One tryptophan stands out on the patch of protein discussed here. It offers a broad aromatic face among charged and polar neighbors, and any binder that settles on this patch has to do something with it. The patch belongs to a TF-B3 domain-containing protein from *Gossypium*, the cotton genus; B3 domains are best known as DNA-binding modules of plant transcription factors.

Target sequence: MTEKFKVVLDQIKKEKLRFHHSGGALPTVSSDLPVRDENGRSWKFNCKSEGGNFFSLSGTEWRSFAKSKVNPMVTLYWEEDEHVYTIRVRNF

The tryptophan is W78. Around it lie the strand residues H83, V84 and Y85, the acidic loop pair D81 and E82, a basic group made of R36, R41 and K44, and a greasy stretch that includes L26, P27, L33 and P34.

The binder is a nanobody, a single antibody domain that makes contact mainly through three loops, CDR1, CDR2 and CDR3. Its residues are numbered straight along the chain, not by an antibody scheme.

Starting design: QVQLVESGGGLVRTGGSLRLSCAASGSKGSISSMKWYRQAPGLQREWIATIGRRGKTYYASSVEGRFTGSRENEETVYLYLNNLEPEDTAVYYCEVFDYREFAFYWGQGTQVTVSS

The predicted pose of the binder on its target:
Amino acid sequence: MTEKFKVVLDQIKKEKLRFHHSGGALPTVSSDLPVRDENGRSWKFNCKSEGGNFFSLSGTEWRSFAKSKVNPMVTLYWEEDEHVYTIRVRNF
Amino acid sequence: QVQLVESGGGLVRTGGSLRLSCAASGSKGSISSMKWYRQAPGLQREWIATIGRRGKTYYASSVEGRFTGSRENEETVYLYLNNLEPEDTAVYYCEVFDYREFAFYWGQGTQVTVSS
């Protein structure tokens, strides 16, 4: 499993998270990206290319996912054996 | 293009069991998780199970302990429905995501009806 980013979400990032990504497996146009959480729930985050190697996660499901305790730390992984993005949360 | 066919639905009595199947074709190895949803009349579609590419399974609390998912291969999964109750009456759908095309696919569904 490969870590793609680890970030503490503030109010701005809970609405839209912008991140750097290189390598394949992200859409070239705006698309829903399935991301599996630790309970096996699949979230459909809106994913856009922002130009260059920058991408964003946003939309209704992103906001619902990010509605957790103050300052959640989220980590996105690519799981090679499962061919899926997974996301983990550590609340403070 | 990925094509999905659900099958194995039918009419059973309360306490009965069924095995649902979902077969995908045309993926060229792009499929990861295969997911089961259901939709009862007048209700929203509900996620019920996920079967990972390597066969790891996850369940919604409403069905955990009664339903068991398994994966035969990259293109075929089963859902074993046990101890069925009338509230399990729904159309059952399989969904996949193709990471090559970045598209969701689902089939026509298979009807499960549980009588008293």

Every structure and every outcome below comes from a prediction model, not from an experiment, and real binding may differ. The starting design is the first "best design so far".

Q: Please excuse the basic question, but what does F104→D do to predicted affinity for the target? F104, in CDR3 of the binder, packs against the target's D32, P34 and K44.

A: It reduces it, according to the model, so the starting design stands. The new aspartate has no dependable placement in the predicted structure. A likely reason is that a small charged group cannot replace the broad nonpolar contact of a phenylalanine.

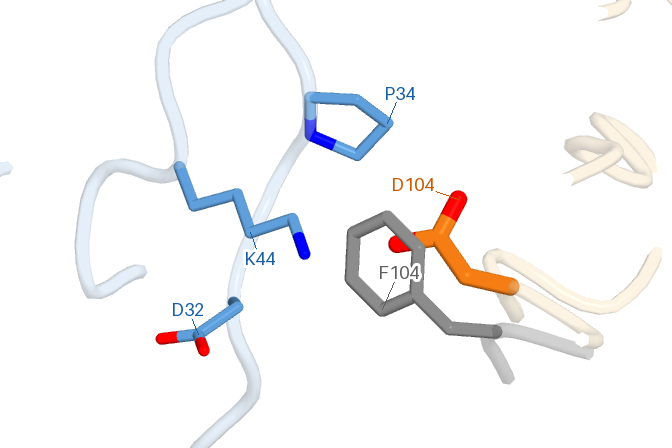
Close-up of F104→D, old side chain gray, new one orange, with target residues D32, P34 and K44 in blue. Dashes in these pictures mark polar contacts in a single prediction; the text counts only contacts that most of the models share.

Q: True or false: the K35→L mutant is predicted to outperform the best design so far. K35, in CDR1, rests against the target's S42.

A: True, and by a large margin in the prediction; this mutant becomes the best design so far. L35 still rests against S42. Elsewhere, W47 of the binder now also packs on R41 and Y58 hydrogen-bonds to R36, while R53 loses a hydrogen bond to H83. Probably the lysine's charge earns nothing beside S42, and a nonpolar side chain is cheaper to bury.

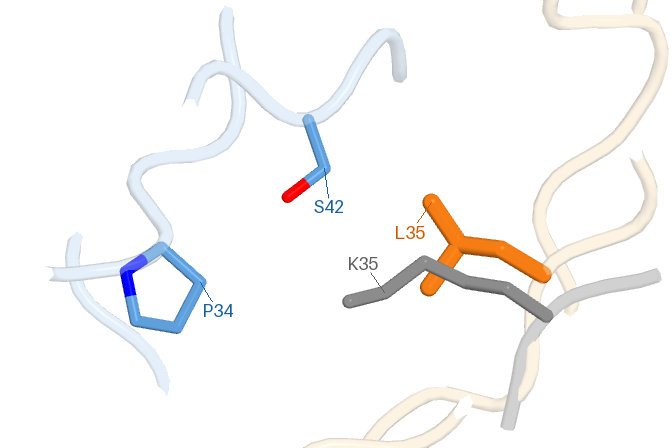
Close-up of K35→L with target residues P34 and S42.

Q: What's the predicted binding verdict on E95→K? E95, in CDR3, forms a salt bridge with the target's K44.

A: Unfavorable: much weaker binding is expected, and the L35 design remains the best so far. K95 finds no steady partner on the target. The substitution trades an attraction for a repulsion between two positive charges, which is reason enough. F104 also loses its contact with D32, and Y58 its hydrogen bond to R36.

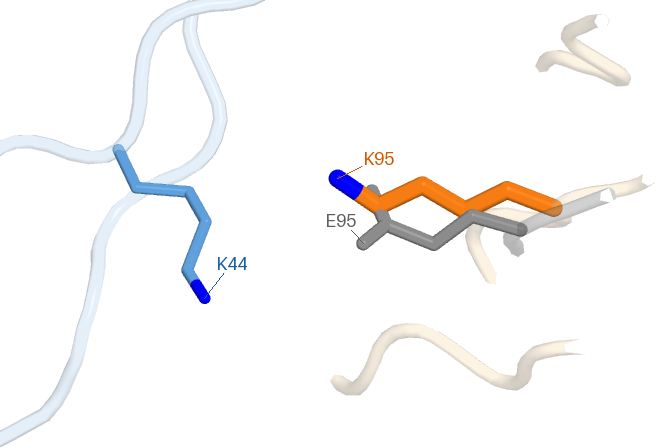
Close-up of E95→K with target residue K44.

Q: Answer with up, down, or flat: how does the double mutant T50→Y plus R53→L affect predicted binding? Both sites are in CDR2. The T50 side chain hydrogen-bonds to the backbone of G40. R53 packs on E82 and H83, and its own backbone hydrogen-bonds to E82.

A: Flat, as far as the model can tell, so the pair is not carried forward. Y50 packs on R36 and S42 instead. L53 keeps the backbone hydrogen bond and the contact with E82 but leaves H83. S32 and S33 lose hydrogen bonds to the target. Gains and losses may cancel, but the two substitutions cannot be judged separately.

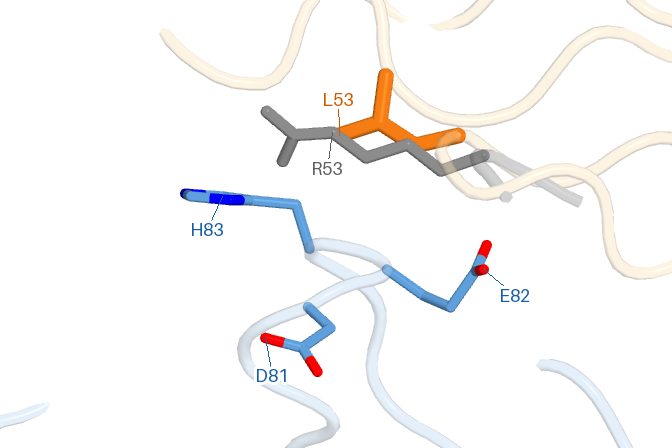
Close-up of R53→L with target residues D81, E82 and H83.

Q: Quick sanity check on L35→Y: predicted gain, loss, or wash? L35 packs on S42.

A: Loss, in the prediction, and leucine stays. Y35 still touches S42, and R53 gains a hydrogen bond to H83, but Y58 gives up its bond to R36. The larger, more polar ring probably suits this spot less well than a compact nonpolar side chain.

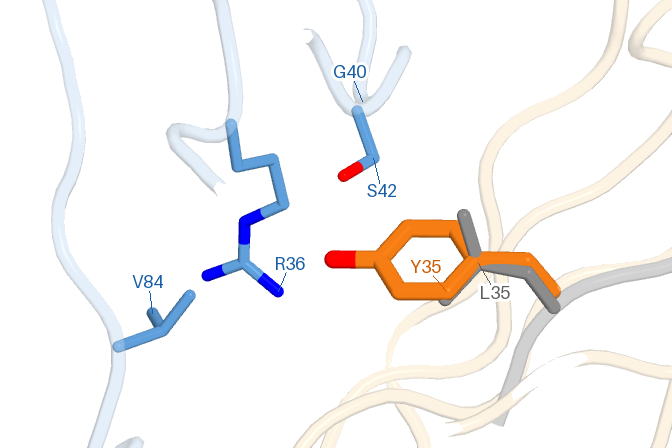
Close-up of L35→Y with target residues R36, G40, S42 and V84.

Q: Please excuse another basic one, but what does F102→L do to predicted affinity? F102, in CDR3, packs on A25, L26 and P27, the greasy loop of the target.

A: It reduces it, by the model's estimate, and F102 is kept. L102 has only a marginal contact with P27. Leucine is nonpolar too, so the likely shortfall is size: it covers less of the loop than the aromatic ring.

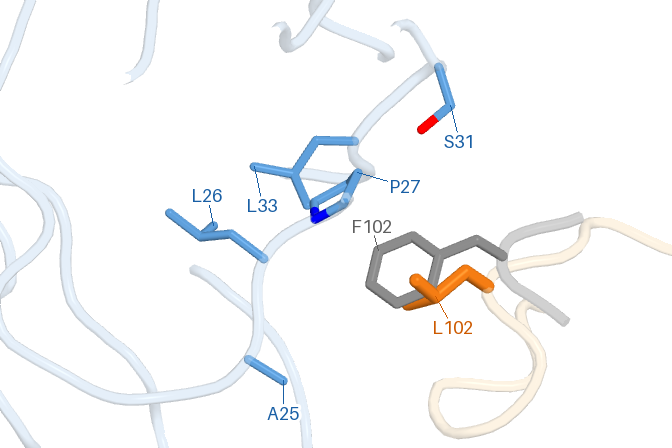
Close-up of F102→L with target residues A25, L26, P27, S31 and L33.

Q: True or false: the F102→G mutant is predicted to outperform the best design so far. The residue replaced is the same phenylalanine, seated on A25, L26 and P27.

A: False; it is predicted to underperform, and the best design so far is unchanged. G102 manages only a faint contact with S31's neighbor, S30. With no side chain, glycine has nothing to lay against the loop.

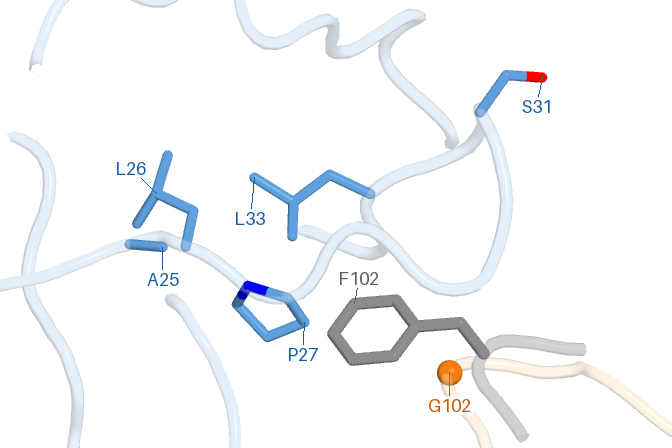
Close-up of F102→G with target residues A25, L26, P27, S31 and L33.

Q: What's the predicted verdict on S33→A? S33, in CDR1, hydrogen-bonds to the target's R36.

A: Indifferent: no real change is expected, and the serine is retained. A33 is barely in contact with R36, and Y58 loses its hydrogen bond to R36 as well. The contacts alone would suggest a cost, so they do not explain the tie; perhaps these bonds to R36 are worth little here.

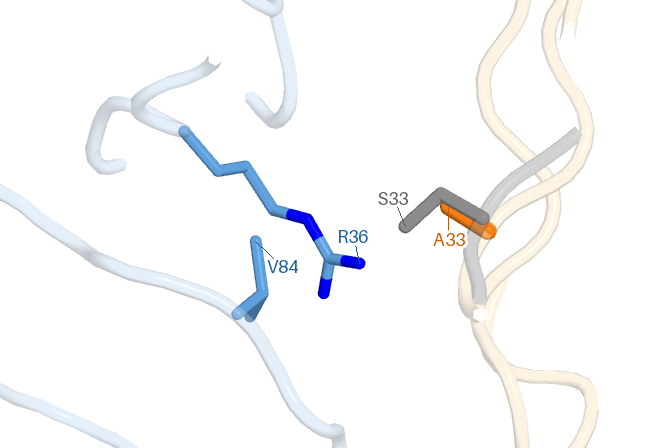
Close-up of S33→A with target residues R36 and V84.

Q: Up, down, or flat: how does Y99→W affect predicted binding? Y99, in CDR3, packs on W78 and H83.

A: Up, the model predicts, and W99 joins L35 in the best design so far. The new side chain touches A25, L33, P34, W78, H83, V84 and Y85, and it hydrogen-bonds to the backbone of H83. S32 loses a hydrogen bond to the backbone of E82. The larger aromatic surface plausibly covers more of this largely nonpolar area.

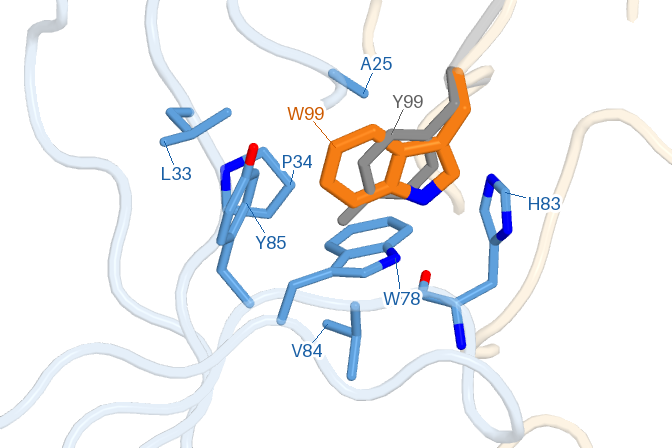
Close-up of Y99→W with target residues A25, L33, P34, W78, H83, V84 and Y85.

Q: Quick sanity check on S32→D plus L35→W, both in CDR1: predicted gain, loss, or wash? The S32 side chain hydrogen-bonds to the backbone of H83 and packs on that residue; L35 packs on S42.

A: Loss, on the model's reckoning, and neither substitution is kept. D32 bonds to H83 and still packs on it, and W35 reaches P34 as well as S42. But W99 loses its packing on H83 and V84, so the bulkier loop may be disturbing its neighbor. The blame cannot be divided between the two.

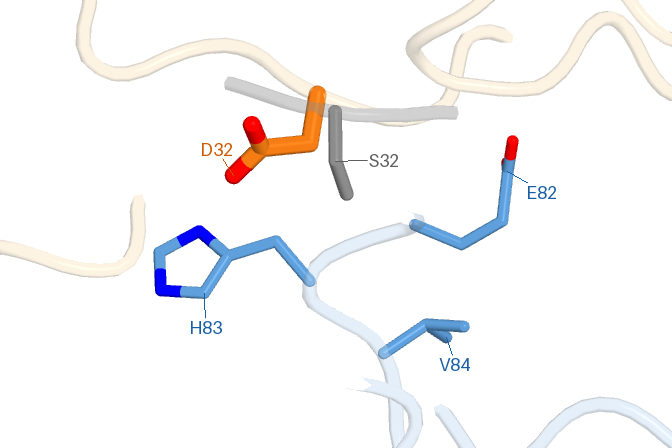
Close-up of S32→D with target residues E82, H83 and V84.

Q: What, if you'll forgive the question, does K28→T do to predicted affinity? K28, in CDR1, has no steady contact with the target.

A: It leaves it alone, in the model's view, and K28 stays. T28 makes no steady contact either. A residue that does not meet the target has little direct say in binding.

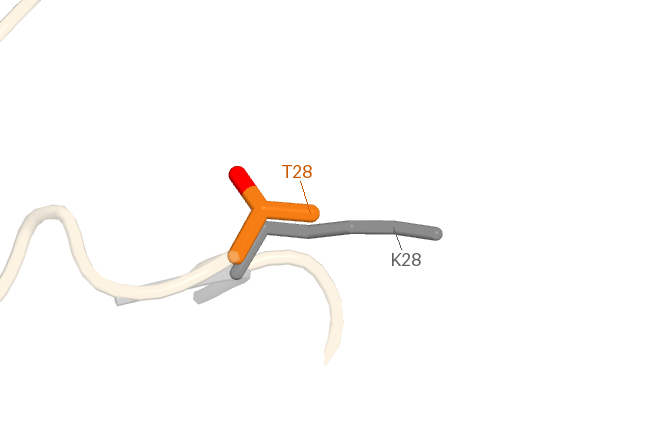
Close-up of K28→T, where no target residue is close enough to be drawn.

Q: True or false: L35→A is predicted to beat the best design so far. L35 packs on S42.

A: False; it is predicted to fall far short, and leucine holds its place. A35 has no steady contact with the target. S33 loses its bond to R36, and W99 leaves A25 and L33. Alanine is nonpolar but probably too small to fill the space.

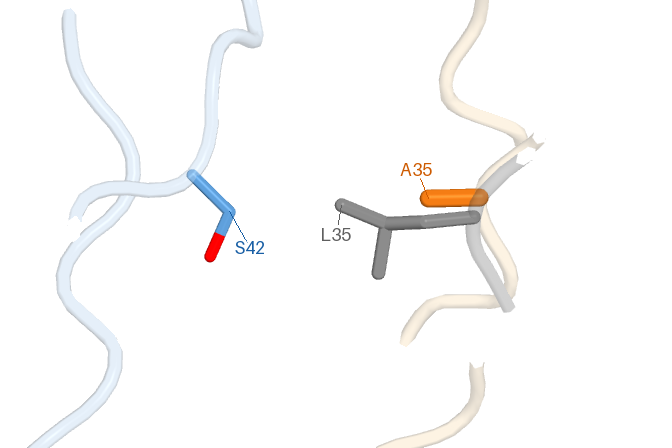
Close-up of L35→A with target residue S42.

Q: What's the predicted verdict on F104→L? F104 packs on D32, P34 and K44.

A: Unfavorable: weaker binding is expected, and the phenylalanine remains. L104 keeps P34 and K44 but loses D32, while W99 gives up A25, L33 and P34. New hydrogen bonds from Y37 to K44 and from W99 to H83 do not appear to compensate. The smaller, non-aromatic side chain likely supports this corner less well.

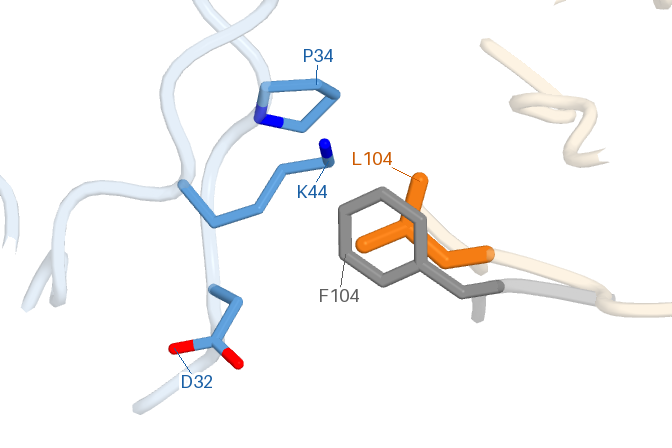
Close-up of F104→L with target residues D32, P34 and K44.

Q: Up, down, or flat: how does S33→E affect predicted binding? S33 hydrogen-bonds to R36.

A: Down, by prediction, so serine stays. E33 does form a salt bridge with R36 and packs on V84, but it also sits near E82, another negative charge. L35 loses S42 and W99 loses L33. The long side chain may crowd its neighbors enough to outweigh the new attraction.

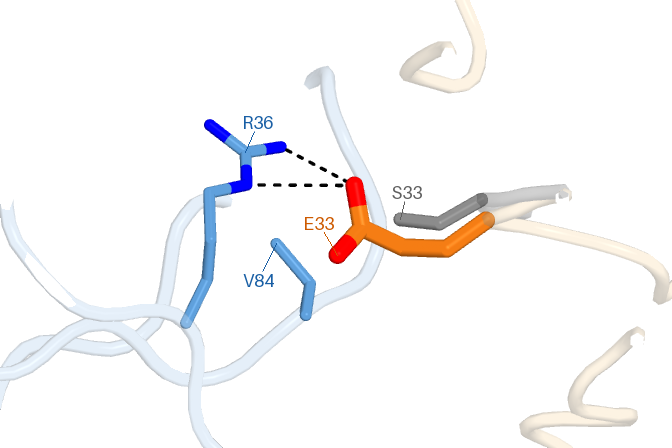
Close-up of S33→E with target residues R36 and V84.

Q: Predicted gain, loss, or wash: T50→S plus G52→R, both in CDR2? The T50 side chain hydrogen-bonds to the backbone of G40; G52 only grazes R36 and E82.

A: Loss, the model suggests, and both original residues are kept. S50 preserves the bond to G40. R52 gains a salt bridge with E79 and packs on E82, yet S33 loses its bond to R36, L35 leaves S42 and Y58 leaves R36. Bulk at 52 may be pushing neighbors aside, though this pair does not isolate it.

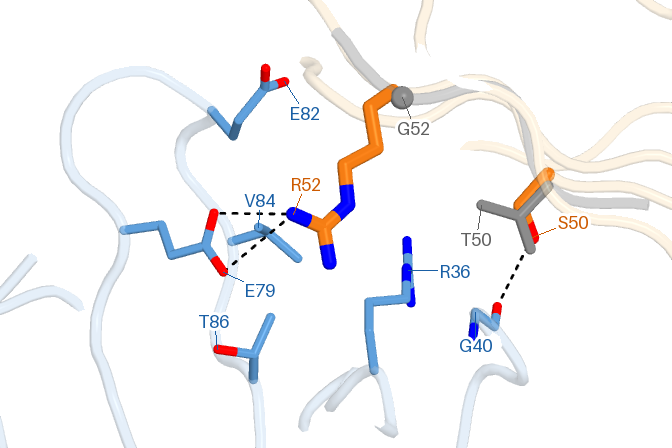
Close-up of G52→R and T50→S with target residues R36, G40, E79, E82, V84 and T86.

Q: And what does G52→Y, on its own, do to predicted affinity? G52 again only grazes R36 and E82.

A: It reduces it, severely in the prediction, and glycine stays. Y52 makes plenty of contacts: it packs on R36, G40 and V84 and hydrogen-bonds to the backbone of G40 and S42. But the same three neighbors lose the same contacts as in the previous mutant. A large side chain here seems to cost more than it brings.

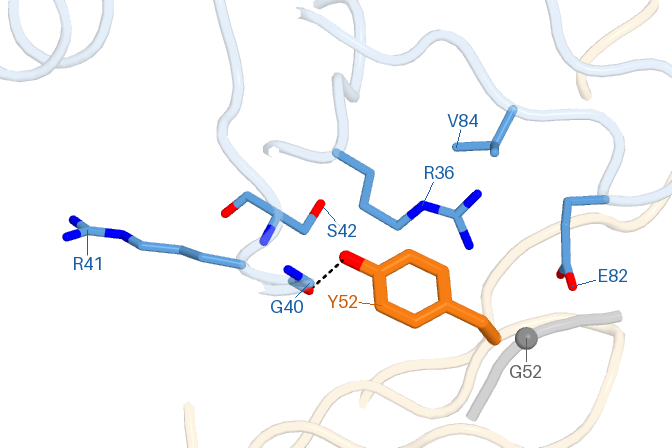
Close-up of G52→Y with target residues R36, G40, R41, S42, E82 and V84.

Q: True or false: the Y58→V mutant is predicted to outperform the best design so far. Y58, in CDR2, packs on R36, N39 and G40.

A: False; it is predicted to underperform, and tyrosine is retained. V58 touches only G40, and L35 loses S42. Valine is likely too small to span the surface the ring covers.

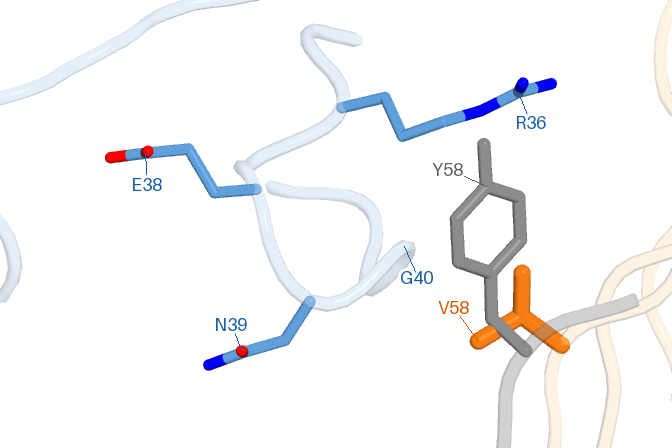
Close-up of Y58→V with target residues R36, E38, N39 and G40.

Q: What's the predicted verdict on S33→D plus F97→Y? S33 hydrogen-bonds to R36; F97, in CDR3, packs on P34.

A: Favorable: stronger binding is expected, and the pair enters the best design so far. D33 forms a salt bridge with R36, though it lies near the like charge of E82. Y97 still packs on P34. R54 now packs on E82 but loses its backbone's hydrogen bond there. The shorter acid may gain the attraction with less crowding than glutamate, but the credit cannot be split between the two substitutions.

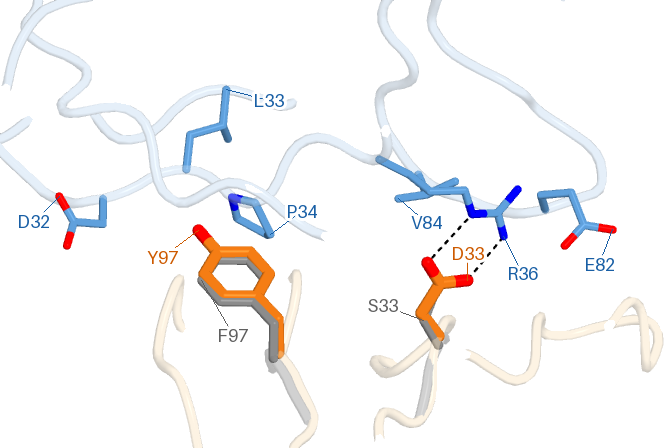
Close-up of S33→D and F97→Y with target residues D32, L33, P34, R36, E82 and V84.

That last mutant is the overall best, predicted to bind far better than the starting design. It differs from it by K35→L, Y99→W, S33→D and F97→Y.

Final design: QVQLVESGGGLVRTGGSLRLSCAASGSKGSISDMLWYRQAPGLQREWIATIGRRGKTYYASSVEGRFTGSRENEETVYLYLNNLEPEDTAVYYCEVYDWREFAFYWGQGTQVTVSS

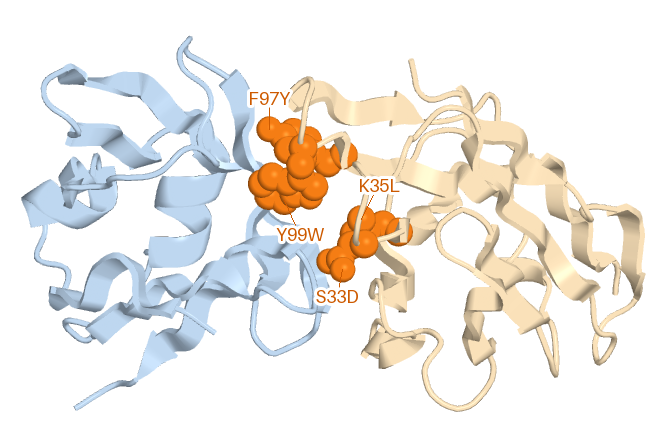
The whole final complex, target pale blue and binder pale orange, with the side chains that differ from the start as orange spheres.

Q: So what does this target seem to want from a binder?

A: The predictions favor large aromatics in CDR3: tryptophan at 99 over W78 and its surroundings, and phenylalanine at 102 on the A25 to P27 loop and at 104 by P34 and K44. Smaller replacements at 102 and 104 fare worse. They favor a negative charge at 95 to pair with K44, and a lysine there is to be avoided. Position 35 wants a mid-sized nonpolar side chain: leucine beats lysine, tyrosine and alanine, and tryptophan fails in company with another change.

In CDR2, tyrosine at 58 is worth keeping, and 52 is best left as glycine, since tyrosine there is costly despite its added contacts. Position 33 is subtler. Alanine ties with serine, glutamate is worse, and aspartate appears in a winning pair, so a short acid facing R36 is promising but unproven; tyrosine at 97 carries the same doubt. The evidence on 32, 50 and 53 comes only from paired changes and supports no firm rule. The broader lesson is that a new contact helps only if the neighbors keep theirs.